The site on this target is a patchwork. Basic side chains, lysines and arginines, stand over much of it, with acidic ones scattered between them, greasy leucines and valines filling the gaps, and a glycine-rich stretch where the target offers little beyond its own backbone. A binder has to find an answer to the charges, cover the greasy parts, and supply polar partners for the rest, all with the same few loops.

The target is the peptide ABC transporter ATPase from Eubacteriales, a member of a family that uses ATP to drive transport across membranes. Structures and verdicts on binding alike are computed here; nothing has been measured at the bench.

Target sequence: MQEVLRVSSIKKTFSKGGKSNTVINEVSFTVNKGQCVGIVGESGCGKSTTARIISGLLDCDEGEISLSGNILSKNSKVRLKEVQGKIQMVFQMPTESFNPRIKLGKSIKEAMSKTLTSVEKEEKLKNLFDECLLQYELADRYPKEVSGGQCQRAAIARALASDPELLICDEATSALDVTVQLNIIKLLKNIQKNRDMAILFICHDIALVQQFCDYILVMDEGKIIEEGTANEIILNPKEVFTKKLISSVI

The binder is a nanobody, which meets the target through three loops, CDR1, CDR2 and CDR3. Its residues are numbered straight along the chain, not by an antibody scheme. Each change is written as the old residue, its position and the new residue, and is always in the binder. Each design is compared with the reference, the best design so far, which at the outset is the starting nanobody.

Starting binder sequence: QVQLQESGGGLVQAGGSLRLSCAASGSGIRILEMGWYRQAPGKEREFVATIFGEYYTNYADSVKGRFTISRDNAKNTVYLQMNSLKPEDTAVYYCAVEANDKNTKEEAQTYWGQGTQVTVSS

Predicted complex (target, then binder):
């Protein structure tokens, strides 16, 4: 088992007007190479805050994060640089992930290593499009000229352009209809197998997490209250909140 | 504009095998998922198997362990290897393909073949 991400007892408290609100309260977990780990919970439980801390978009007050055995800085600006190109995010709104005035192919090539020649970038772009099941001709299109599902697959291609060690999908299917959601899930599973990719999948829908993820973290009020394999969580839930999540969907 | 050509059906004795194939053609398409459905006389069309990309496969419980779906992406062709056939497998088998068109903002659309008859005698 090769560890890619380790999160150890991280905490995050926001202060406003003399009041403090602990949004992340002692969260710990790992993601291994080739593993998809899902975080499931209701809106506002700390799922996206956790992703932002890991990626360096947000500071954490306590705890430790390591990437492939290297302890990352607690300073979010330094951590953002440390993970650049190694941790990549896929967000909920695919068309808003791209500059609308830049063609998809150009946007994706801009995410590639600066050491690649123009010819090498074009070859990599063709391979990324094939992997993401996109027609290469779509590289000449603007984000508004493709479907939402195509645009999300292009956003995934852009995230893969740096050959990341970890892919974080933060509600990457939530704004899409059911058929498109399922196609994105199936694509992510192909990428996981093709690249032996470590994936952190954040979603509020436990049914989607069950279909895709090898291991499930149930988050409530800033804490991981239960965890296990998809079968363990679905067939033998222990926490009342977990049982409610399962019963309201399944 | 997707054209589907199914082949491989026929009459076989129980316990036998057949291999179905379905070739998809059309310029400017990208195929996401390919699969097989079947319809027995007097019944509704039912799911048999699908393959998304290279690795994501699903099977109906009634065919698991007996049927294998595979795909040749270079030829845009899907295959269904049907082993240990039973009389209850008798049906018209339809190829289905979910594909995107290069010129559209539309989500992927599903295209259906004409069907090929599989008959399993006891």
């Amino acid at each position: 088992m090769q560890e890619v991400l380790r999160v150890s007892s991280i905490k995050k408290t926001f202060s406003k007007g003399g009041k403090s609100n602990t949004v992340i309260n002692e969260v710990s977990f790992t993601v291994n190479k080739g593993q998809c780990v899902g975080i499931v919970g209701e809106s506002g439980c700390g799922k996206s805050t956790t992703a932002r801390i890991i990626s360096g978009l947000l500071d954490c007050d306590e705890g430790e994060i390591s990437l492939s055995g290297n302890i990352l800085s607690k300073n979010s600006k330094v951590r953002l640089k440390e993970v650049q190109g190694k941790i990549q995010m896929v967000f909920q709104m695919p068309t808003e992930s791209f500059n609308p005035r830049i063609k998809l192919g150009k946007s994706i090539k801009e995410a590639m290593s600066k050491t690649l020649t123009s010819v090498e970038k074009e070859e990599k772009l063709k391979n990324l499009f094939d992997e993401c099941l996109l027609q290469y001709e779509l590289a000449d299109r603007y984000p508004k000229e493709v479907s939402g599902g195509q645009c999300q697959r292009a956003a995934i291609a852009r995230a893969l352009a740096s050959d990341p060690e970890l892919l974080i999908c933060d509600e990457a299917t939530s704004a899409l209809d059911v058929t498109v959601q399922l196609n994105i899930i199936k694509l992510l599973k192909n990428i996981q197998k093709n690249r032996d990719m470590a994936i952190l999948f954040i979603c509020h829908d436990i049914a989607l997490v069950q279909q895709f993820c090898d291991y499930i973290l149930v988050m409530d009020e800033g804490k991981i209250i239960e965890e296990g394999t998809a079968n363990e969580i679905i067939l033998n839930p222990k926490e009342v909140f977990t049982k409610k999540l399962i019963s309201s969907v399944i | 504009q997707v054209q589907l050509q199914e082949s491989g059906g026929g009459l076989v004795q129980a316990g036998g095998s057949l291999r179905l194939s379905c070739a998809a053609s059309g310029s400017g398409i990208r195929i996401l998922e390919m699969g097989w459905y079947r319809q027995a006389p007097g019944k509704e069309r039912e799911f048999v198997a699908t393959i998304f990309g290279e690795y994501y496969t699903n099977y109906a419980d009634s065919v698991k362990g007996r049927f294998t779906i595979s795909r040749d992406n270079a030829k845009n062709t899907v295959y269904l290897q049907m082993n240990s056939l039973k009389p209850e497998d008798t049906a018209v088998y339809y190829c289905a393909v979910e594909a995107n068109d290069k010129n559209t903002k539309e989500e992927a659309q599903t295209y259906w073949g004409q069907g090929t008859q599989v008959t399993v005698s006891s």

The first design carries p.Lys105Pro, in CDR3. It is predicted to be severely harmful, so the reference stays. In the reference, the Lys105 side chain hydrogen-bonds to the backbone of the target's Lys144 and lies against the target's Glu145 and Val146. Proline has no charge and no polar side-chain group to replace that bond, which probably matters, though the model finds no placement it trusts for the variant.

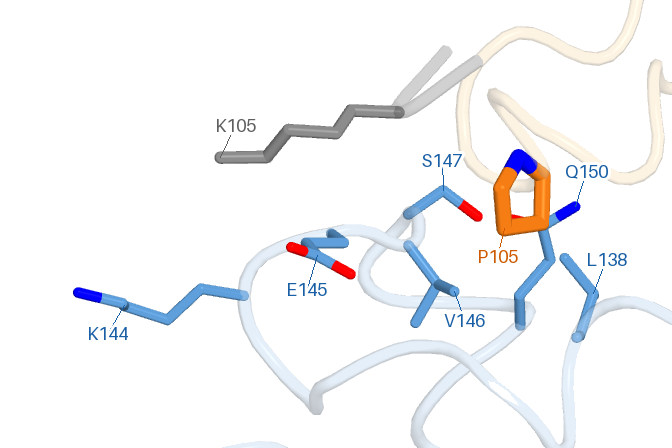
Close-up of p.Lys105Pro laid onto the earlier design's pose, with the old side chain gray, the new one orange and the target's residues, including Lys144, Glu145 and Val146, blue. The close-ups each come from a single predicted structure, whose polar contacts are dashed; the text goes by what most predictions agree on, which may be fewer bonds.

The next design makes the change p.Tyr56Lys, in CDR2. The prediction is again strongly harmful, and the reference is kept. Tyr56 rests against the target's Lys186 and Lys189. A lysine there brings positive charge towards positive charge, and repulsion is a likely reason that no reliable pose emerges.

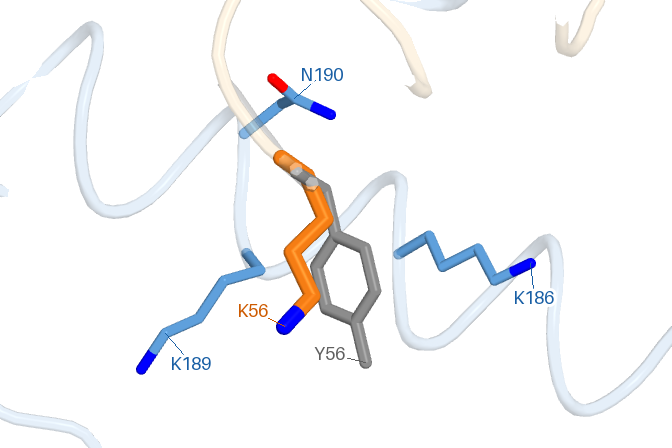
Close-up of p.Tyr56Lys laid onto the earlier design's pose, near the target's Lys186, Lys189 and Asn190.

In CDR1, p.Glu33Phe comes next. This change, too, is predicted to be very harmful and is dropped. Glu33 forms a salt bridge with the target's Lys186. Phenylalanine is uncharged and cannot pair with that lysine, which may be why the modelled complex loses its definition.

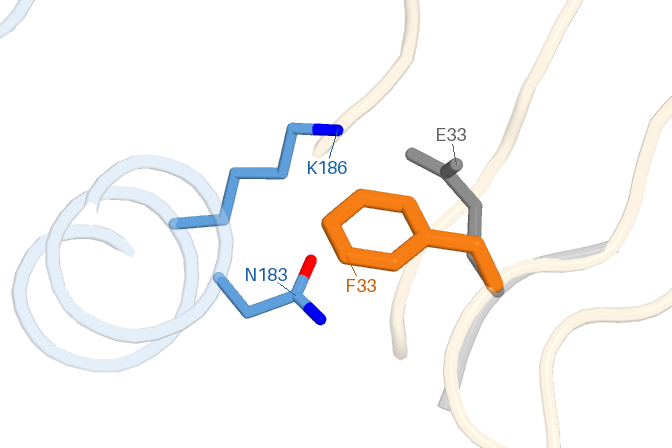
Close-up of p.Glu33Phe laid onto the earlier design's pose, near the target's Asn183 and Lys186.

Position 105 returns with a polar replacement, p.Lys105Asn. It is predicted to be harmful, and by a wide margin; the reference does not move. Asparagine can still hydrogen-bond, but it is shorter than lysine and carries no charge. It may fall short of the target's Lys144 backbone, although without a dependable pose that stays a guess.

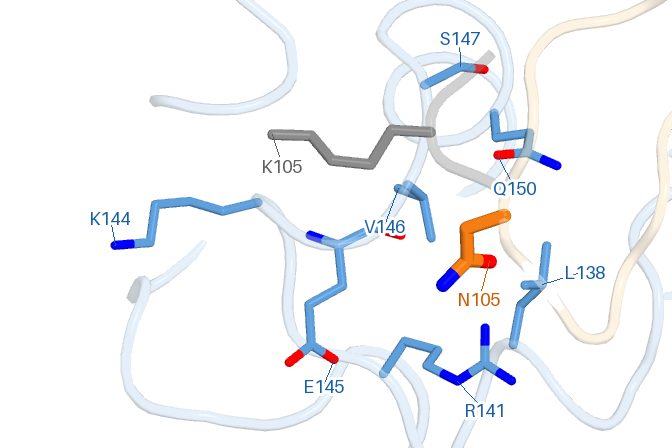
Close-up of p.Lys105Asn laid onto the earlier design's pose, with target residues including Lys144, Glu145 and Val146.

Another CDR3 design tests p.Asn103Trp. Predicted outcome: greatly harmful, and the change is not carried forward. Asn103 has no steady contact with the target in the reference, so no lost contact accounts for the result. Tryptophan is far larger, and its bulk may not fit here, but the model gives no trustworthy arrangement to check this against.

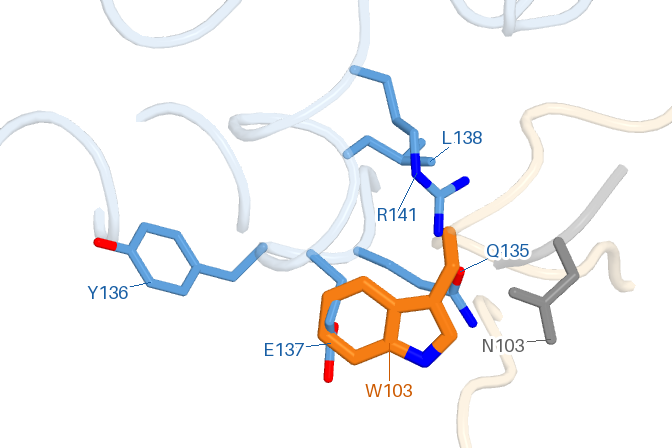
Close-up of p.Asn103Trp laid onto the earlier design's pose, with target residues including Gln135, Glu137 and Arg141.

The change p.Leu32Ile, in CDR1, is a subtle one on paper. It is predicted to be heavily harmful, and the reference remains. Leu32 sits against the target's Leu133 and Arg153. Isoleucine is equally greasy and the same size, differing only in where it branches, so neither polarity nor bulk explains the fall. The contacts leave it open, since the variant has no confident position.

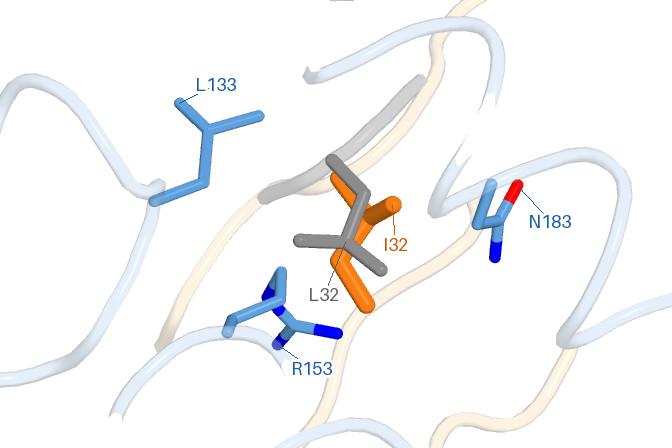
Close-up of p.Leu32Ile laid onto the earlier design's pose, near the target's Leu133, Arg153 and Asn183.

In CDR2, p.Phe52Leu trims an aromatic side chain to a smaller greasy one. The design is predicted to be markedly harmful and is set aside. Phe52 covers the target's Leu133, Asn183, Lys186 and Leu187, while its backbone hydrogen-bonds to the target's Asn190. Leucine keeps the greasy character but offers less surface, and that shortfall is a plausible cause; the variant's own contacts cannot be read with confidence.

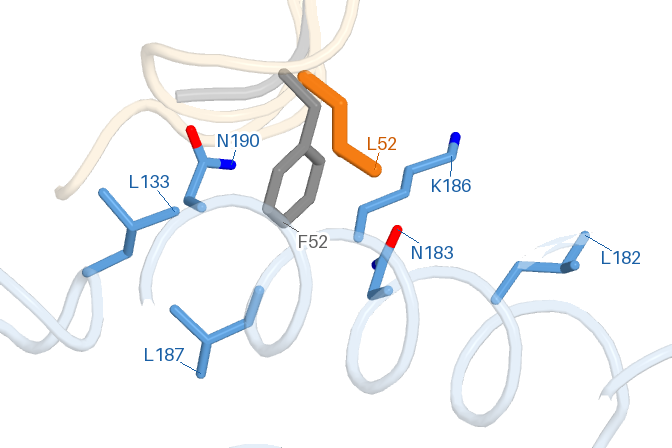
Close-up of p.Phe52Leu laid onto the earlier design's pose, with target residues including Leu133, Lys186 and Leu187.

Back in CDR1, the next design carries p.Arg30Gln. This change is predicted to be greatly helpful, and the design becomes the new reference. The contacts alone would not suggest it. Arg30 makes a salt bridge with the target's Asp130, hydrogen-bonds to the backbone of the target's Leu134, and touches the target's Leu133, Leu134 and Gln135. Gln30 keeps only the contacts with Leu133 and Gln135. What pays for the lost charge pair is not visible in the model.

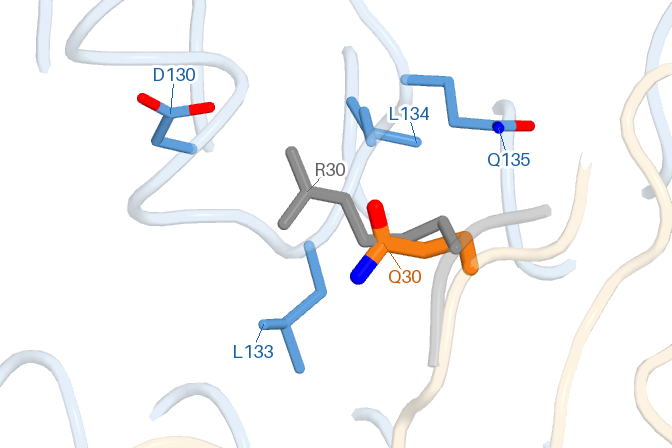
Close-up of p.Arg30Gln, with the target's Asp130, Leu133, Leu134 and Gln135.

Now built on the Gln30 reference, a design adds p.Ala108Pro, in CDR3. It is predicted to be profoundly harmful, so the reference goes on without it. Ala108 has no steady contact with the target, and the variant has no pose worth trusting, so the contacts do not explain the loss.

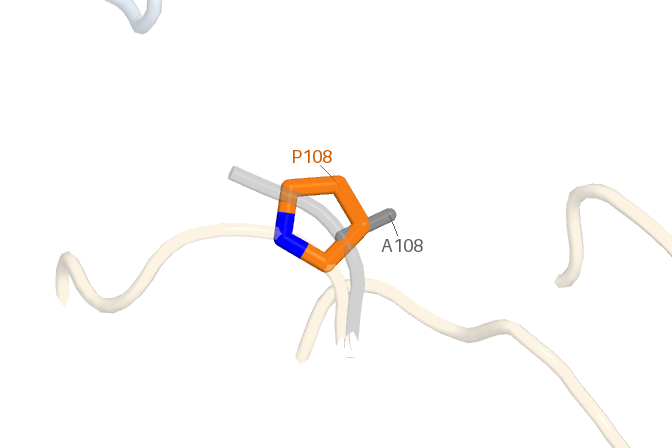
Close-up of p.Ala108Pro laid onto the earlier design's pose, where no target residue is close enough to be drawn.

The change p.Lys105Pro is then tried again, this time alongside Gln30. It is still predicted to be harmful, plainly though less drastically than before, and the reference holds. Here the contacts can be read. Pro105 gives up the hydrogen bond to the backbone of the target's Lys144 and the contacts with Glu145 and Val146, and settles against the target's Ser147 and Gln150. Elsewhere, the binder's Tyr55 gains a hydrogen bond to the target's Asn194, Tyr56 reaches Asn190, and Glu106 hydrogen-bonds to Ser147. In exchange, Leu32 leaves the target's Arg153, Tyr55 leaves Lys193, and Phe52 loses its backbone hydrogen bond to Asn190. The new contacts apparently do not make up for the old.

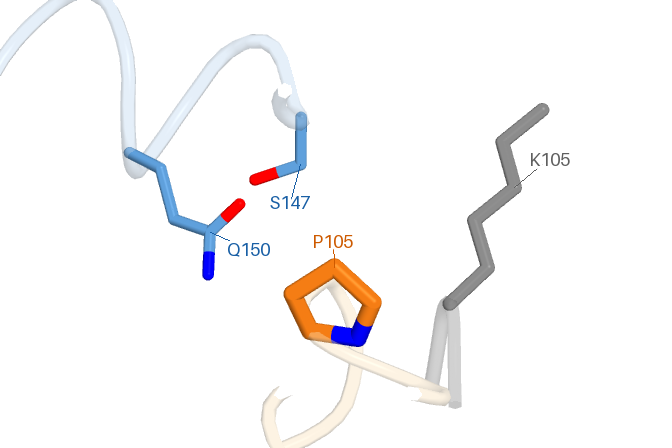
Close-up of p.Lys105Pro with the old binder laid onto the new pose, near the target's Ser147 and Gln150.

In CDR2, p.Tyr56Pro replaces the tyrosine with a small ring that is not aromatic. The prediction is very harmful, and the change is discarded. Proline lacks the broad aromatic side chain that Tyr56 lays against the target's Lys186 and Lys189. Losing that surface is a reasonable suspect, with no firm pose to confirm it.

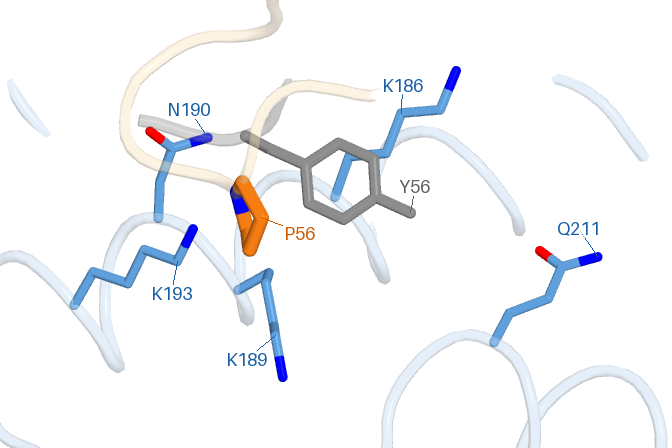
Close-up of p.Tyr56Pro laid onto the earlier design's pose, with target residues including Lys186, Lys189 and Asn190.

At the edge of CDR1, p.Gly28Tyr puts a large aromatic residue where there was no side chain. It is predicted to be clearly, though not drastically, harmful, and the reference is unchanged. Gly28 only grazes the target's Gln135; Tyr28 grazes Gln135 and Glu137. The added bulk seems to win little contact, though that alone does not show why the design gets worse.

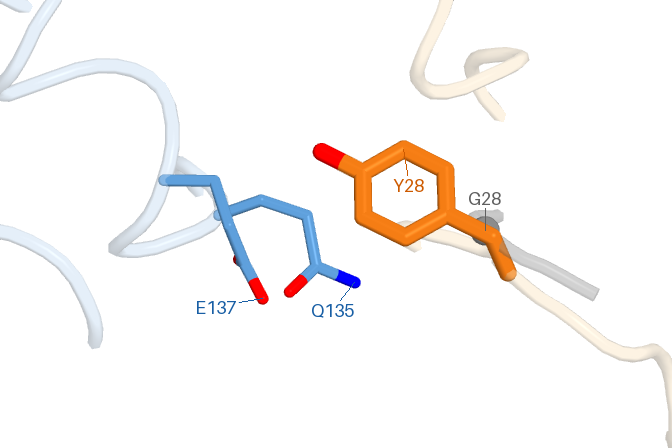
Close-up of p.Gly28Tyr, near the target's Gln135 and Glu137.

A second change at position 52, p.Phe52Gly, removes the side chain altogether. It is predicted to be intensely harmful and goes no further. Glycine has nothing with which to cover the target's Leu133, Asn183, Lys186 and Leu187, which likely leaves greasy surface exposed. Again the model cannot place the variant with confidence.

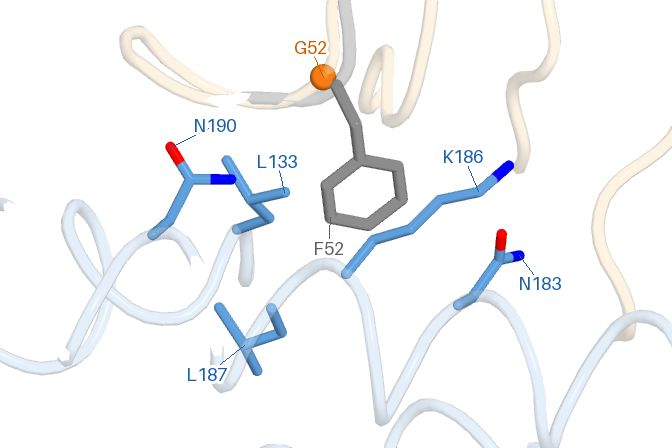
Close-up of p.Phe52Gly laid onto the earlier design's pose, with target residues including Leu133, Lys186 and Leu187.

Position 33 is revisited with p.Glu33Arg, which reverses the charge. The change is predicted to be seriously harmful, and Glu33 stays. Where the acid pairs with the target's Lys186, arginine would set positive against positive. Repulsion is the probable trouble, though no dependable pose shows it.

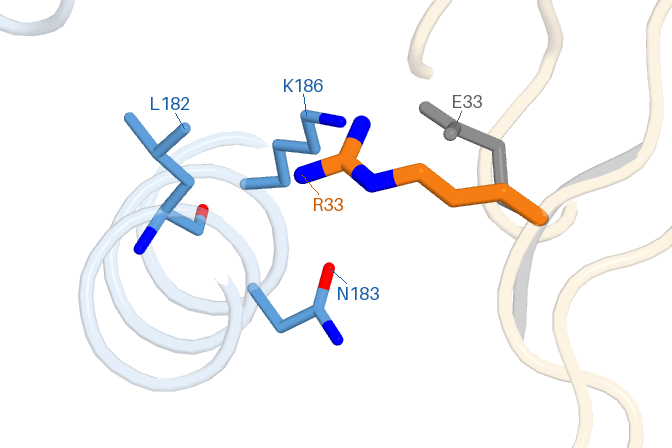
Close-up of p.Glu33Arg laid onto the earlier design's pose, near the target's Leu182, Asn183 and Lys186.

In CDR3, p.Glu107Thr exchanges a long acid for a short, neutral side chain. It is predicted to be sharply harmful, and the reference is retained. The Glu107 side chain hydrogen-bonds to the target's Ser147 and to the backbone of Gly148 and Gly149, and also lies against Val180. Thr107 merely brushes the target's Asp177 and Val180, and the binder's Leu32 loses its contact with Arg153. Threonine is probably too short to keep the polar contacts.

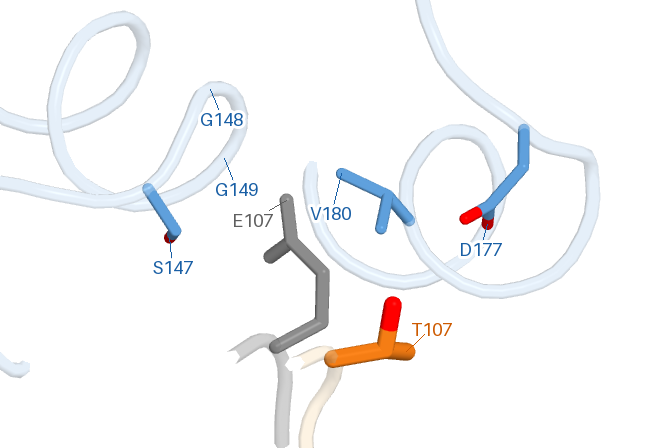
Close-up of p.Glu107Thr, with target residues including Ser147, Gly148, Gly149 and Val180.

The change p.Asn100Asp, also in CDR3, swaps a neutral side chain for an acid of nearly the same size. It is predicted to be highly helpful, and the design replaces the reference. Asn100 hydrogen-bonds to the target's Arg153 and touches Gln150. Asp100 keeps the Gln150 contact and turns the link to Arg153 into a salt bridge, and this added charge pairing is the likeliest reason for the gain. The binder's Tyr56 also picks up the target's Asn190 and Phe212, while Phe52 gives up its backbone hydrogen bond to Asn190.

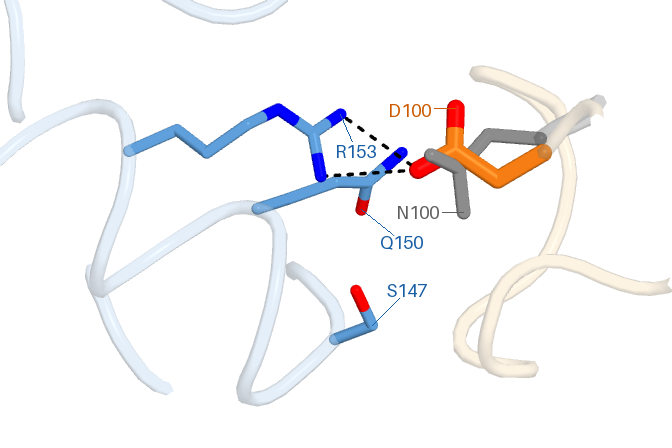
Close-up of p.Asn100Asp, near the target's Ser147, Gln150 and Arg153.

The best design overall is therefore the starting nanobody with p.Arg30Gln and p.Asn100Asp, predicted to be far better than the start.

Best binder sequence: QVQLQESGGGLVQAGGSLRLSCAASGSGIQILEMGWYRQAPGKEREFVATIFGEYYTNYADSVKGRFTISRDNAKNTVYLQMNSLKPEDTAVYYCAVEADDKNTKEEAQTYWGQGTQVTVSS

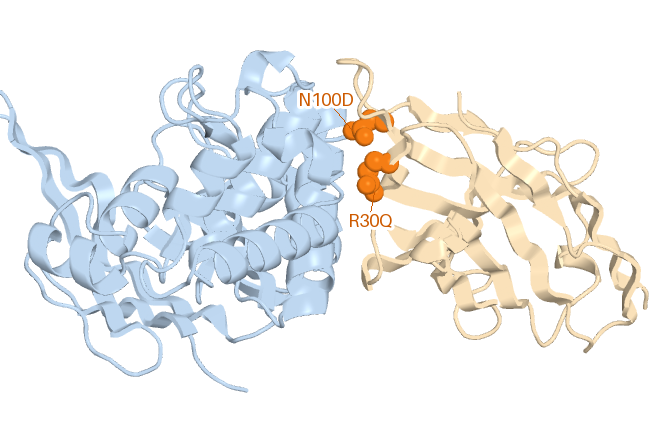
The whole complex, target pale blue and binder pale orange, with the side chains that differ from the start, Gln30 and Asp100, as orange spheres.

For this target, the predictions favor a binder that meets basic residues with acids. Opposite the target's Lys186, Glu33 is favored over both a neutral and a positive replacement, and an acid at position 100 outdoes its neutral counterpart opposite Arg153. Position 107 favors a glutamate that reaches Ser147 and the glycine backbone beside it. Position 105 favors lysine, as neither proline nor asparagine holds up. In CDR2, position 52 favors phenylalanine over smaller residues to cover the target's Leu133 and Leu187, and position 56 favors tyrosine beside the lysines, not proline or another positive charge. Position 32 favors leucine even over isoleucine, for reasons the contacts do not show. Glutamine at position 30 is favored over arginine, which warns that an extra salt bridge is not always a gain. Best avoided are bulk at positions 28 and 103 and proline at 108, where the residues being replaced touch the target little or not at all, yet changing them still costs.